The target is a Rap1a immunity protein domain-containing protein from Maricaulis.

Target sequence: MPAPALLASLLFVQPVTAGFSEDPAQASIWLQQACRIQQVGYSGGVPVDHTEFCTCFDRNLREASTDDVYRVFALGSQGAVREQGLIEDWESARDTAAAEAGAMAPEVQASFTTILQSSLMACMNFSFQGE

Starting binder, a nanobody numbered sequentially along its chain: QVQLAESGGGLVQPGGSLRLSCSASGGISSIISMGWYRQAPGKQRELVASILLFVGSITNYADSVKGRFTISRDNVEKRVYLEMNNLKPEDTAVYYCNALQLFRLYWGQGTQVTVSS

Computed backbone of the complex, before any changes:
């Protein structure tokens, strides 16, 4: 009978959150690596060719964002690059970013487009174009 | 990568209405937001409206169009609409669809909207 059901219930209790690092320095590493991967896909070259653009973008994004918004972008970046990223479970990173973003005030969510667009535009002078 | 296809522009009298449509194809799973910008002759391109696709359907509007323009999305596809009501001559511009990925912007070819008697 279900004597193990009590133990099974305890085994089904997941940690409240399967945490990703909350250190902004780690978020910066995630963002810049994902940026370099994506830029190779857009413009060619190899990841190191995109270091200047991606460093500029990360700096601008970090300066324009609160820590929680910046974290959403960093975790979302791992979902964007999927298996190529640094987080092995990129699906959990993507879903965590979406959940954290959705819990923010509507005005904060509305600012995502402006923050991202201005950060990209500020760094256009550093763009690499390959063949 | 992402390709954008716009439609719905044209000539309309003041007070009239138009509906613009934009669809995104290609690598669309990573699009954060879509929106509309416009550029009148001799002016800089300016935001008209944007909608967040990543989470929810949070919208943003330029002050000059609030209450007159509505951006909306197809629930299934990366397609957005701009419903433009009570159009004024100052709304005359080329309207560009825009898609924003985390690390890149994409632009459509533009569609002309002309508001004239």
């Amino acid at each position: 009978m279900p004597a193990p059901a009590l133990l099974a219930s305890l085994l089904f209790v997941q940690p409240v959150t399967a945490g990703f690092s909350e250190d902004p320095a780690q978020a910066s590493i995630w963002l810049q690596q994902a940026c370099r991967i994506q830029q190779v896909g857009y413009s060619g070259g190899v990841p190191v060719d995109h270091t200047e653009f991606c460093t500029c973008f990360d700096r601008n994004l970090r300066e324009a964002s609160t820590d929680d918004v910046y974290r959403v972008f960093a975790l979302g970046s791992q979902g964007a690059v999927r298996e190529q990223g640094l987080i092995e479970d990129w699906e959990s990173a993507r879903d965590t970013a979406a959940a954290e973003a959705g819990a923010m005030a509507p005005e904060v969510q509305a600012s995502f487009t402006t923050i991202l667009q201005s950060s990209l535009m500020a760094c256009m002078n550093f763009s690499f174009q390959g063949e | 990568q992402v390709q954008l296809a716009e439609s719905g522009g044209g000539l309309v009298q003041p007070g009239g209405s138009l509906r613009l449509s934009c669809s995104a194809s290609g690598g669309i799973s990573s699009i954060i937001s879509m929106g509309w910008y416009r550029q009148a002759p001799g002016k800089q391109r300016e935001l008209v409206a944007s909608i967040l696709l990543f989470v929810g359907s949070i919208t943003n509007y330029a002050d000059s169009v609030k209450g007159r323009f509505t951006i909306s999305r197809d629930n299934v596809e990366k397609r957005v609409y701009l419903e433009m009501n009570n159009l004024k001559p100052e709304d005359t511009a080329v309207y560009y669809c825009n898609a924003l990925q985390l690390f890149r912007l994409y632009w459509g070819q533009g569609t002309q909207v002309t508001v004239s008697s």

All structures and binding outcomes here are computed predictions, with no measurements behind them.

## Design 1: L52I

The binder's L52, in CDR2, rests against target Q109 and F112. True or false: relative to the starting design, L52I would favor binding.

Result: False; it is predicted to disfavor binding, and the change is dropped. Isoleucine only grazes target Q109, F112 and T113, and binder I32 and F54 lose contacts. Branching nearer the backbone may spoil the fit.

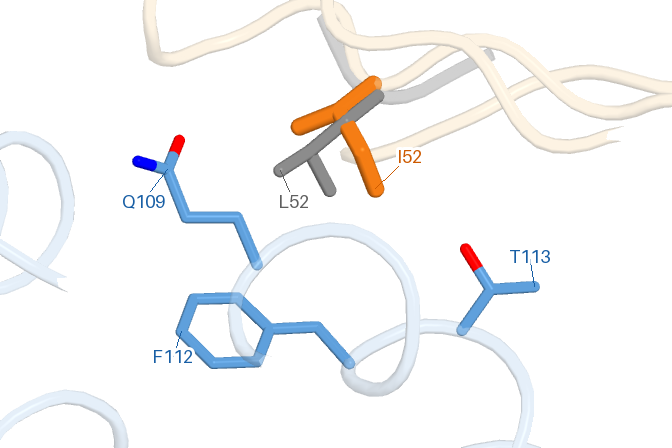
L52I is shown with the old side chain in gray, the new one in orange, and target Q109, F112 and T113 in blue. Here and below, any dashes link polar atoms that lie close in one sampled model; the text counts only contacts that most of the models share.

## Design 2: F103L

In CDR3, binder F103 nestles among target L31, A34, C35, Q38, F57 and S77, while its backbone hydrogen-bonds to target Q39. Is the interaction likely to be reinforced by F103L?

Result: No, it is predicted to be severely undermined, so F103 stays. No reliable bound arrangement emerges. Leucine is hydrophobic too, but probably cannot fill this pocket as the ring does.

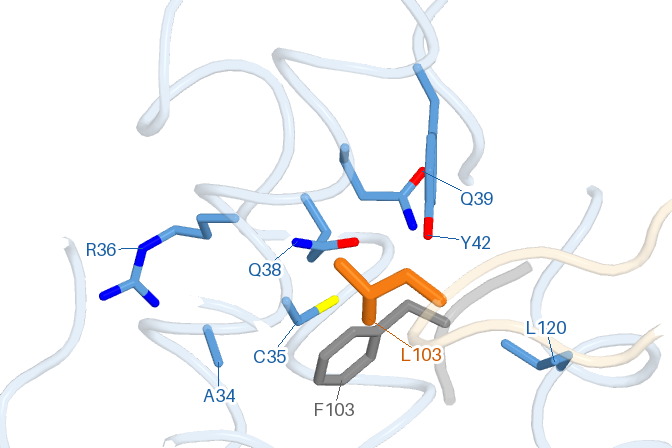
F103L is overlaid on the earlier design's pose, near target A34, C35, Q38 and Q39.

## Design 3: R104L

Binder R104, in CDR3, lies against target Y42. Is R104L a neutral change as far as binding goes?

Result: No, it is predicted to be detrimental and is not kept. Leucine still touches target Y42, but binder Q101 loses its hydrogen bond to that tyrosine. Arginine may help position the loop for this bond.

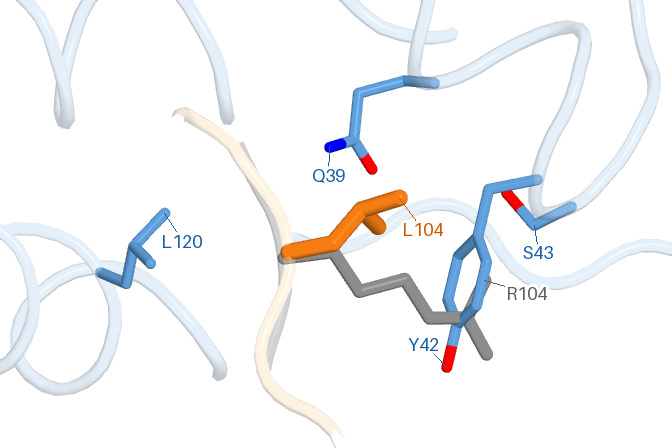
R104L appears beside target Q39, Y42, S43 and L120.

## Design 4: L100W

Binder L100, in CDR3, contacts target T113 and L116. True or false: L100W makes the nanobody a weaker binder.

Result: True, predicted binding becomes much weaker, and L100 stays. The binder cannot be placed with confidence. Tryptophan is probably too bulky to sit against this target helix.

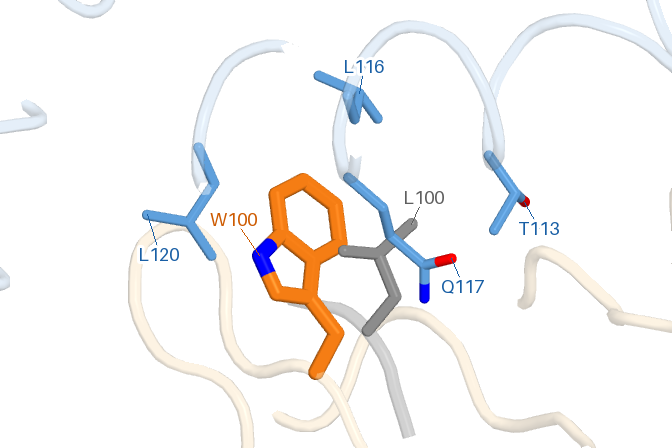
L100W is shown with target T113, L116, Q117 and L120.

## Design 5: S33G

In CDR1, binder S33 touches target T113 and hydrogen-bonds to it. True or false: relative to the best design so far, S33G would favor binding.

Result: False; it is expected to disfavor binding and is dropped. Glycine makes no lasting target contact, and binder F54 and V55 lose contacts too. Removing serine's hydroxyl, and with it the hydrogen bond, is a plausible cause.

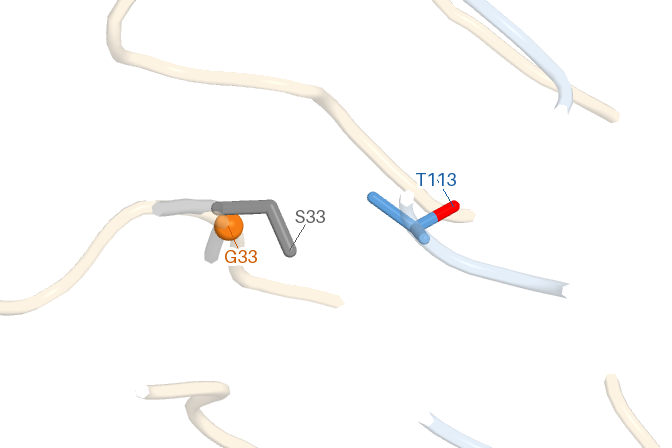
S33G is shown next to target T113.

## Design 6: F103Y and L105E

In CDR3, binder F103 fills the pocket around target C35 and F57, while binder L105 meets target Q117, L120 and M121. Are F103Y and L105E together likely to reinforce the interaction?

Result: No, they are predicted to undermine it greatly, and neither is kept. The bound position becomes uncertain. A buried hydroxyl or a charge beside hydrophobic residues could each be costly, but their effects cannot be separated.

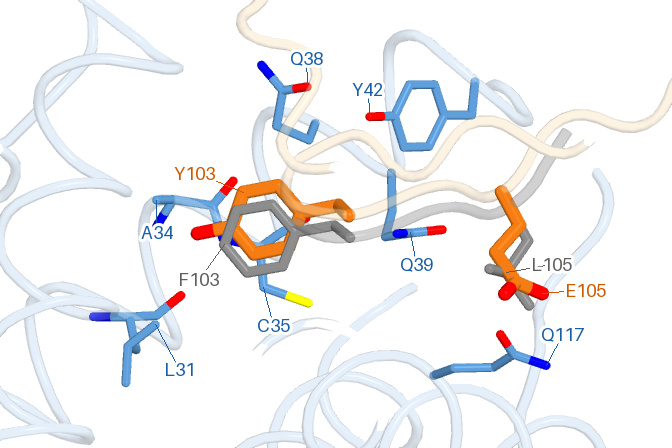
F103Y and L105E are overlaid on the earlier design's pose, with target L31, C35, Q39 and Q117.

## Design 7: S33D

Binder S33 offers target T113 a small, uncharged hydrogen-bonding partner. Is S33D neutral for binding?

Result: No, it is predicted to be highly detrimental, so serine stays. Aspartate keeps the contact and hydrogen bond with target T113, but binder I32, V55 and I58 lose contacts. Its extra size, or the cost of shielding a very polar group from water, may be responsible.

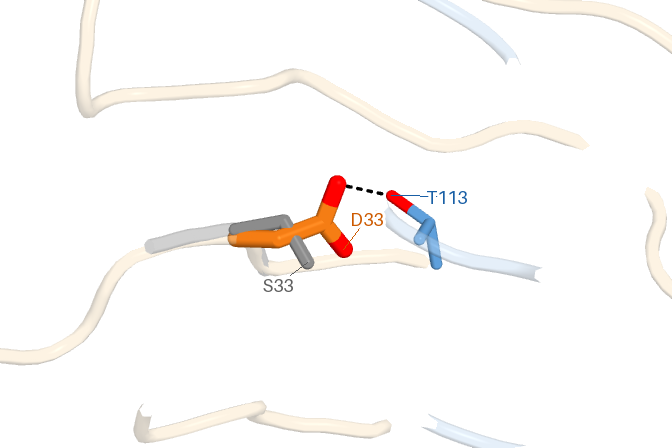
S33D appears beside target T113.

## Design 8: V55A

Binder V55, in CDR2, sits against target A98, A101 and G102. True or false: V55A weakens binding.

Result: False; predicted binding barely shifts, and the best design so far keeps V55. Alanine just brushes target Q109, and binder F54 parts from target A97 and A98. These contacts apparently contribute little.

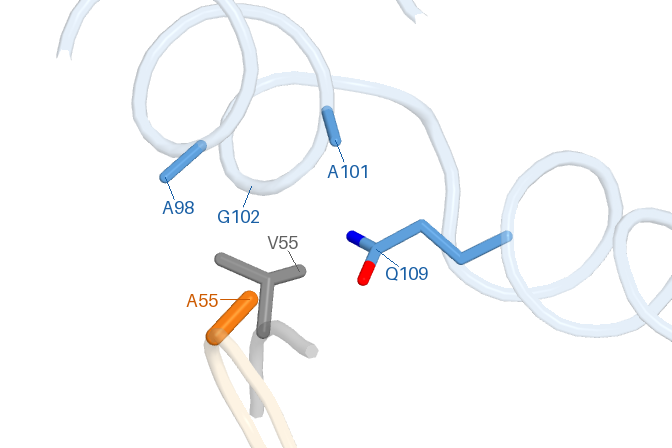
V55A is shown with target A98, A101, G102 and Q109.

## Design 9: L52G and F54D

In CDR2, binder L52 touches target Q109 and F112, and binder F54 touches target A97 and A98. True or false: L52G with F54D would favor binding.

Result: False; the pair is predicted to disfavor binding strongly and is discarded. Neither new residue holds a target contact, and binder I32 and V55 also lose contacts. Lost hydrophobic packing is a likely cause, though each change's share is unknown.

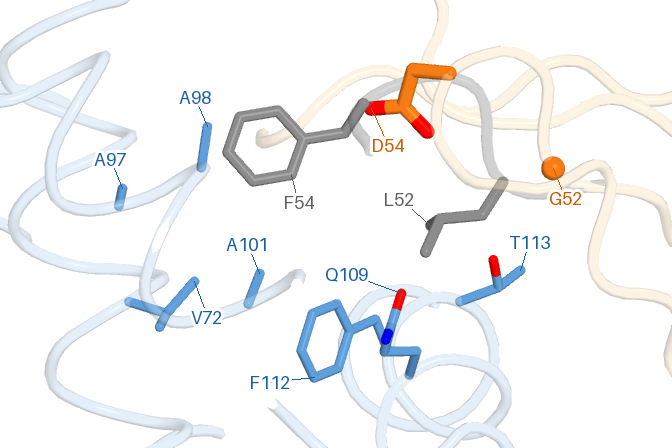
L52G and F54D are shown with target A97, A98, Q109 and F112.

## Design 10: F103I

The ring of binder F103 reaches between target helices to L31, C35, F57 and their neighbors. Is F103I likely to reinforce the interaction?

Result: No, the modelled interaction is badly undermined, and the change is dropped. No dependable pose is found. Like leucine, isoleucine probably lacks the size and flat shape that suit this pocket.

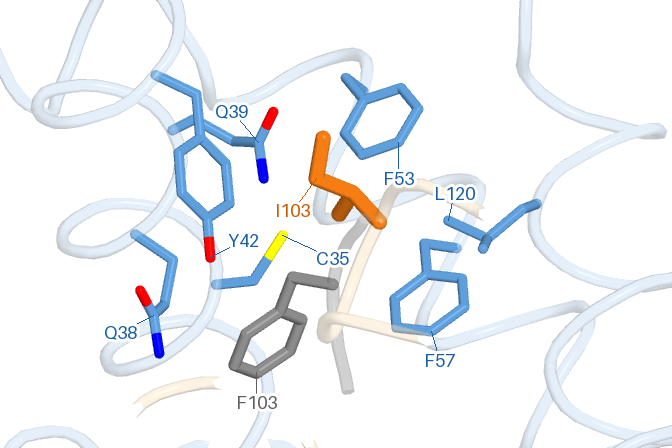
F103I appears among target C35, Q38, Q39 and F57.

## Design 11: S33Y

Binder S33 sits close against target T113, hydrogen-bonded to it. Is S33Y a neutral change for binding?

Result: No, it is computed to be very detrimental and is not kept. The binder's placement becomes unreliable, which suggests there is no room for an aromatic ring here.

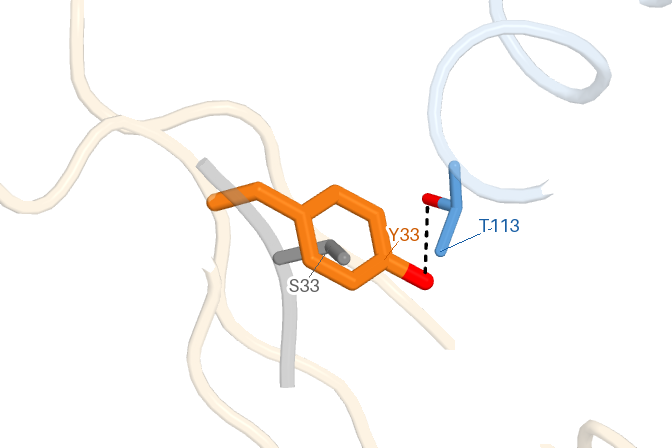
S33Y is shown with target T113.

## Design 12: F54I and F103W

Binder F54 leans on target A97 and A98, and binder F103 occupies the pocket lined by target L31, C35 and F57. True or false: F54I with F103W makes a weaker binder.

Result: True, predicted binding is far weaker, and both changes are dropped. Isoleucine has no stable target contact. Tryptophan keeps the backbone bond to target Q39 and touches target C35, F57, S77 and L116, but misses L31, A34 and Q38. The larger ring may fit poorly, although this design does not isolate it.

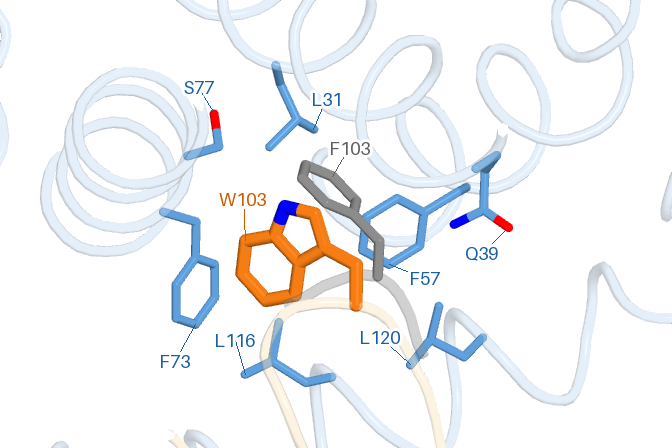
F103W is shown among target L31, Q39, F57, S77 and L116.

## Design 13: F54L

Binder F54 lies on the small side chains of target A97 and A98. True or false: F54L would favor binding.

Result: False; binding is predicted to be about the same, and F54 stays. Leucine makes no persistent contact, and binder V55 comes away from target A98, A101 and G102. The tip of CDR2 again seems to matter little.

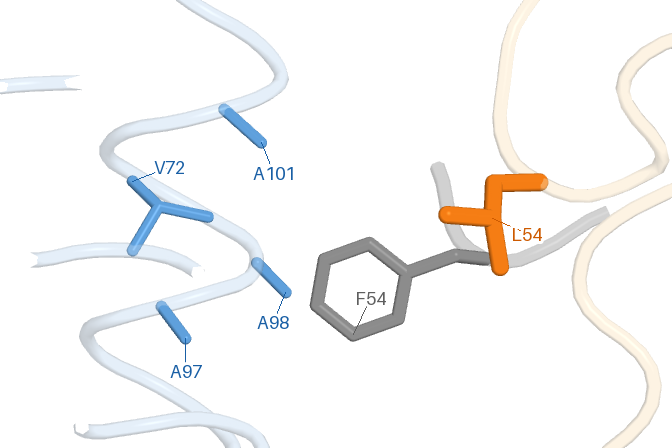
F54L appears with target V72, A97, A98 and A101.

## Design 14: L102F

Binder L102, in CDR3, contacts target F73, S77 and L116. Is the interaction likely to be reinforced by L102F?

Result: Yes, it is predicted to be reinforced, and this becomes the best design so far. Phenylalanine keeps those contacts and adds target G76. Glycine leaves an open patch on a helix, which a flat ring may cover better than leucine does.

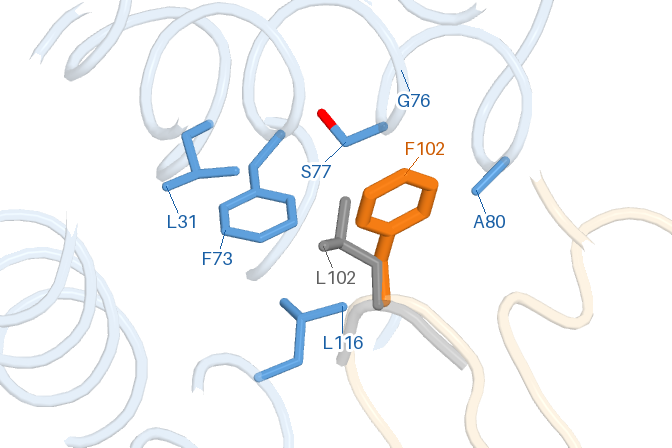
L102F is shown with target F73, G76, S77 and L116.

## Design 15: S33H and F103M

Binder S33 hydrogen-bonds to target T113, and binder F103 sits in the pocket by target C35 and F57. Is adding S33H and F103M to the L102F design neutral for binding?

Result: No, the pair is predicted to be strongly detrimental, and neither is kept. No trustworthy pose emerges. Histidine may crowd the helix and methionine may replace the ring poorly; either or both could be responsible.

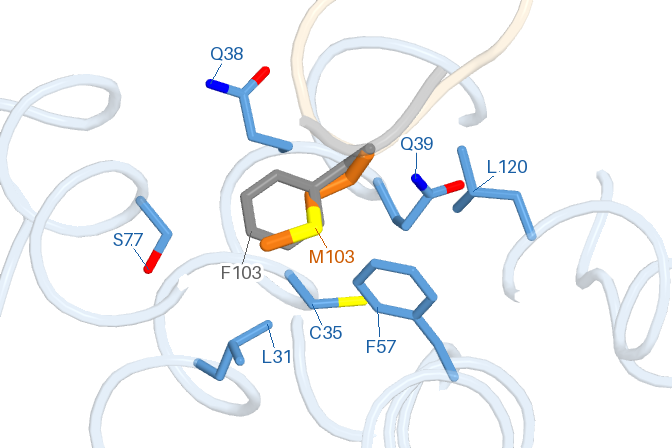
F103M appears among target L31, C35, Q38, F57 and S77.

## Design 16: L105A

Binder L105, in CDR3, rests on target Q117, L120 and M121. True or false: L105A makes the best design so far a weaker binder.

Result: False, predicted binding becomes stronger, and L105A is carried forward with L102F. Alanine only skims target Q117 and L120, and binder F102 loses touch with target L116. However, target Q117 gains a hydrogen bond with binder N98 and a contact with binder L100. The smaller side chain may let these neighbors settle closer to the helix.

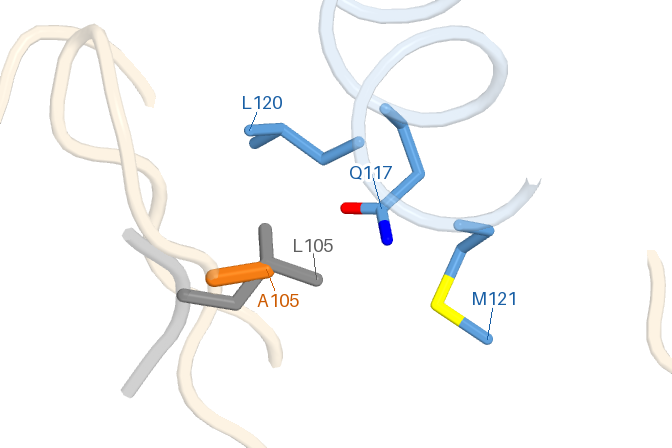
L105A is shown beside target Q117, L120 and M121.

## Design 17: V55G and N98L

Binder V55, in CDR2, now touches target A98 and A101, while binder N98, in CDR3, hydrogen-bonds to target Q117. True or false: relative to the best design so far, V55G with N98L would favor binding.

Result: True, the pair is predicted to favor binding, and both are kept. Glycine holds no target contact, and leucine gives up the hydrogen bond, lightly touching target T113 and Q117. In the binder's framework, L47 now meets target T114, and N60 hydrogen-bonds to the backbone of target A110. Closer seating of the framework may explain the gain, but neither change can be credited alone.

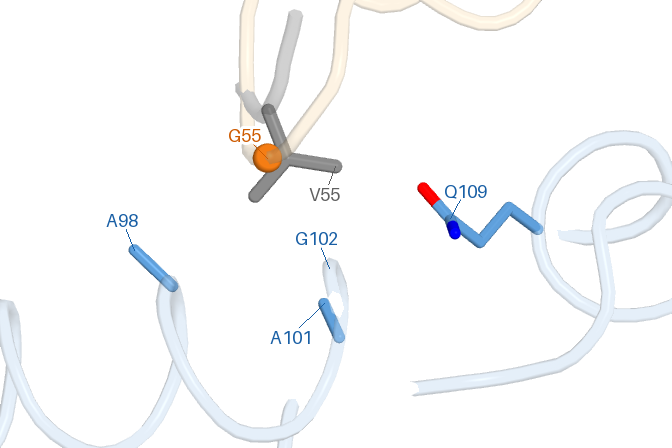
V55G is shown with target A98, A101, G102 and Q109.

## Design 18: S33N

Binder S33 still touches and hydrogen-bonds to target T113. Is S33N likely to reinforce the interaction?

Result: No, it is predicted to undermine it severely, so serine stays. Asparagine keeps both interactions and binder S50 gains a hydrogen bond to target T113, while binder L47 loses target T114. These contacts hardly explain so large a drop; the site may be too tight for anything larger than serine.

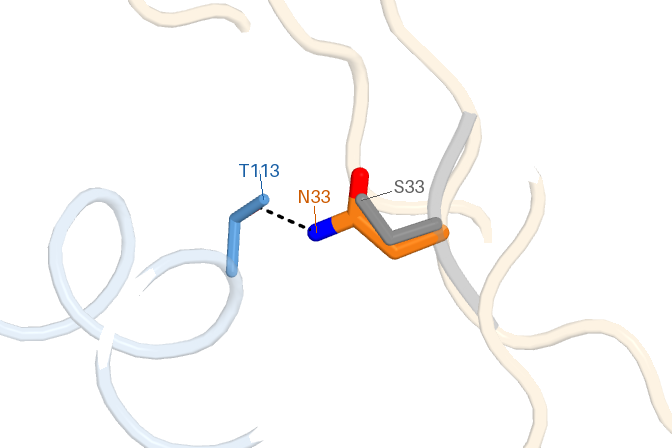
S33N appears next to target T113.

## Which design is best overall?

The best design carries V55G, N98L, L102F and L105A. It is predicted to bind far better than the starting design, and its interface is modelled with confidence.

Final sequence: QVQLAESGGGLVQPGGSLRLSCSASGGISSIISMGWYRQAPGKQRELVASILLFGGSITNYADSVKGRFTISRDNVEKRVYLEMNNLKPEDTAVYYCLALQFFRAYWGQGTQVTVSS

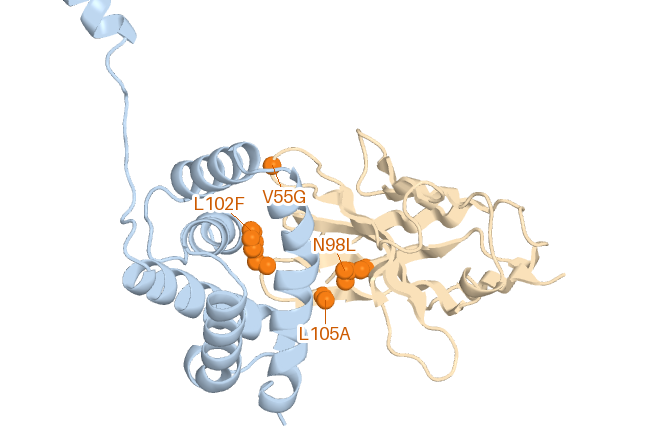
The whole final complex shows the target in pale blue, the binder in pale orange, and side chains that differ from the start as orange spheres.

## What does this target want from a binder?

The predictions favor neighboring phenylalanines in CDR3: binder F103 in the pocket formed by target L31, A34, C35, Q38, F57 and S77, and binder F102 across target F73, G76 and S77.

Along the target helix from Q109 to Q117, they favor a close fit, with the small hydroxyl of serine at binder position 33, leucines at 52 and 100, and a small alanine at 105. Binder Y37 and N60 add framework hydrogen bonds, and arginine is preferred to leucine at binder position 104, beside target Y42. Binder positions 54 and 55 tolerate smaller nonpolar residues.

The predictions argue against replacing binder F103 or S33, putting a bulky ring at position 100, or giving up leucine at 52. They also show that keeping a hydrogen bond does not by itself preserve predicted binding, probably because the side chain that makes it must fit as well.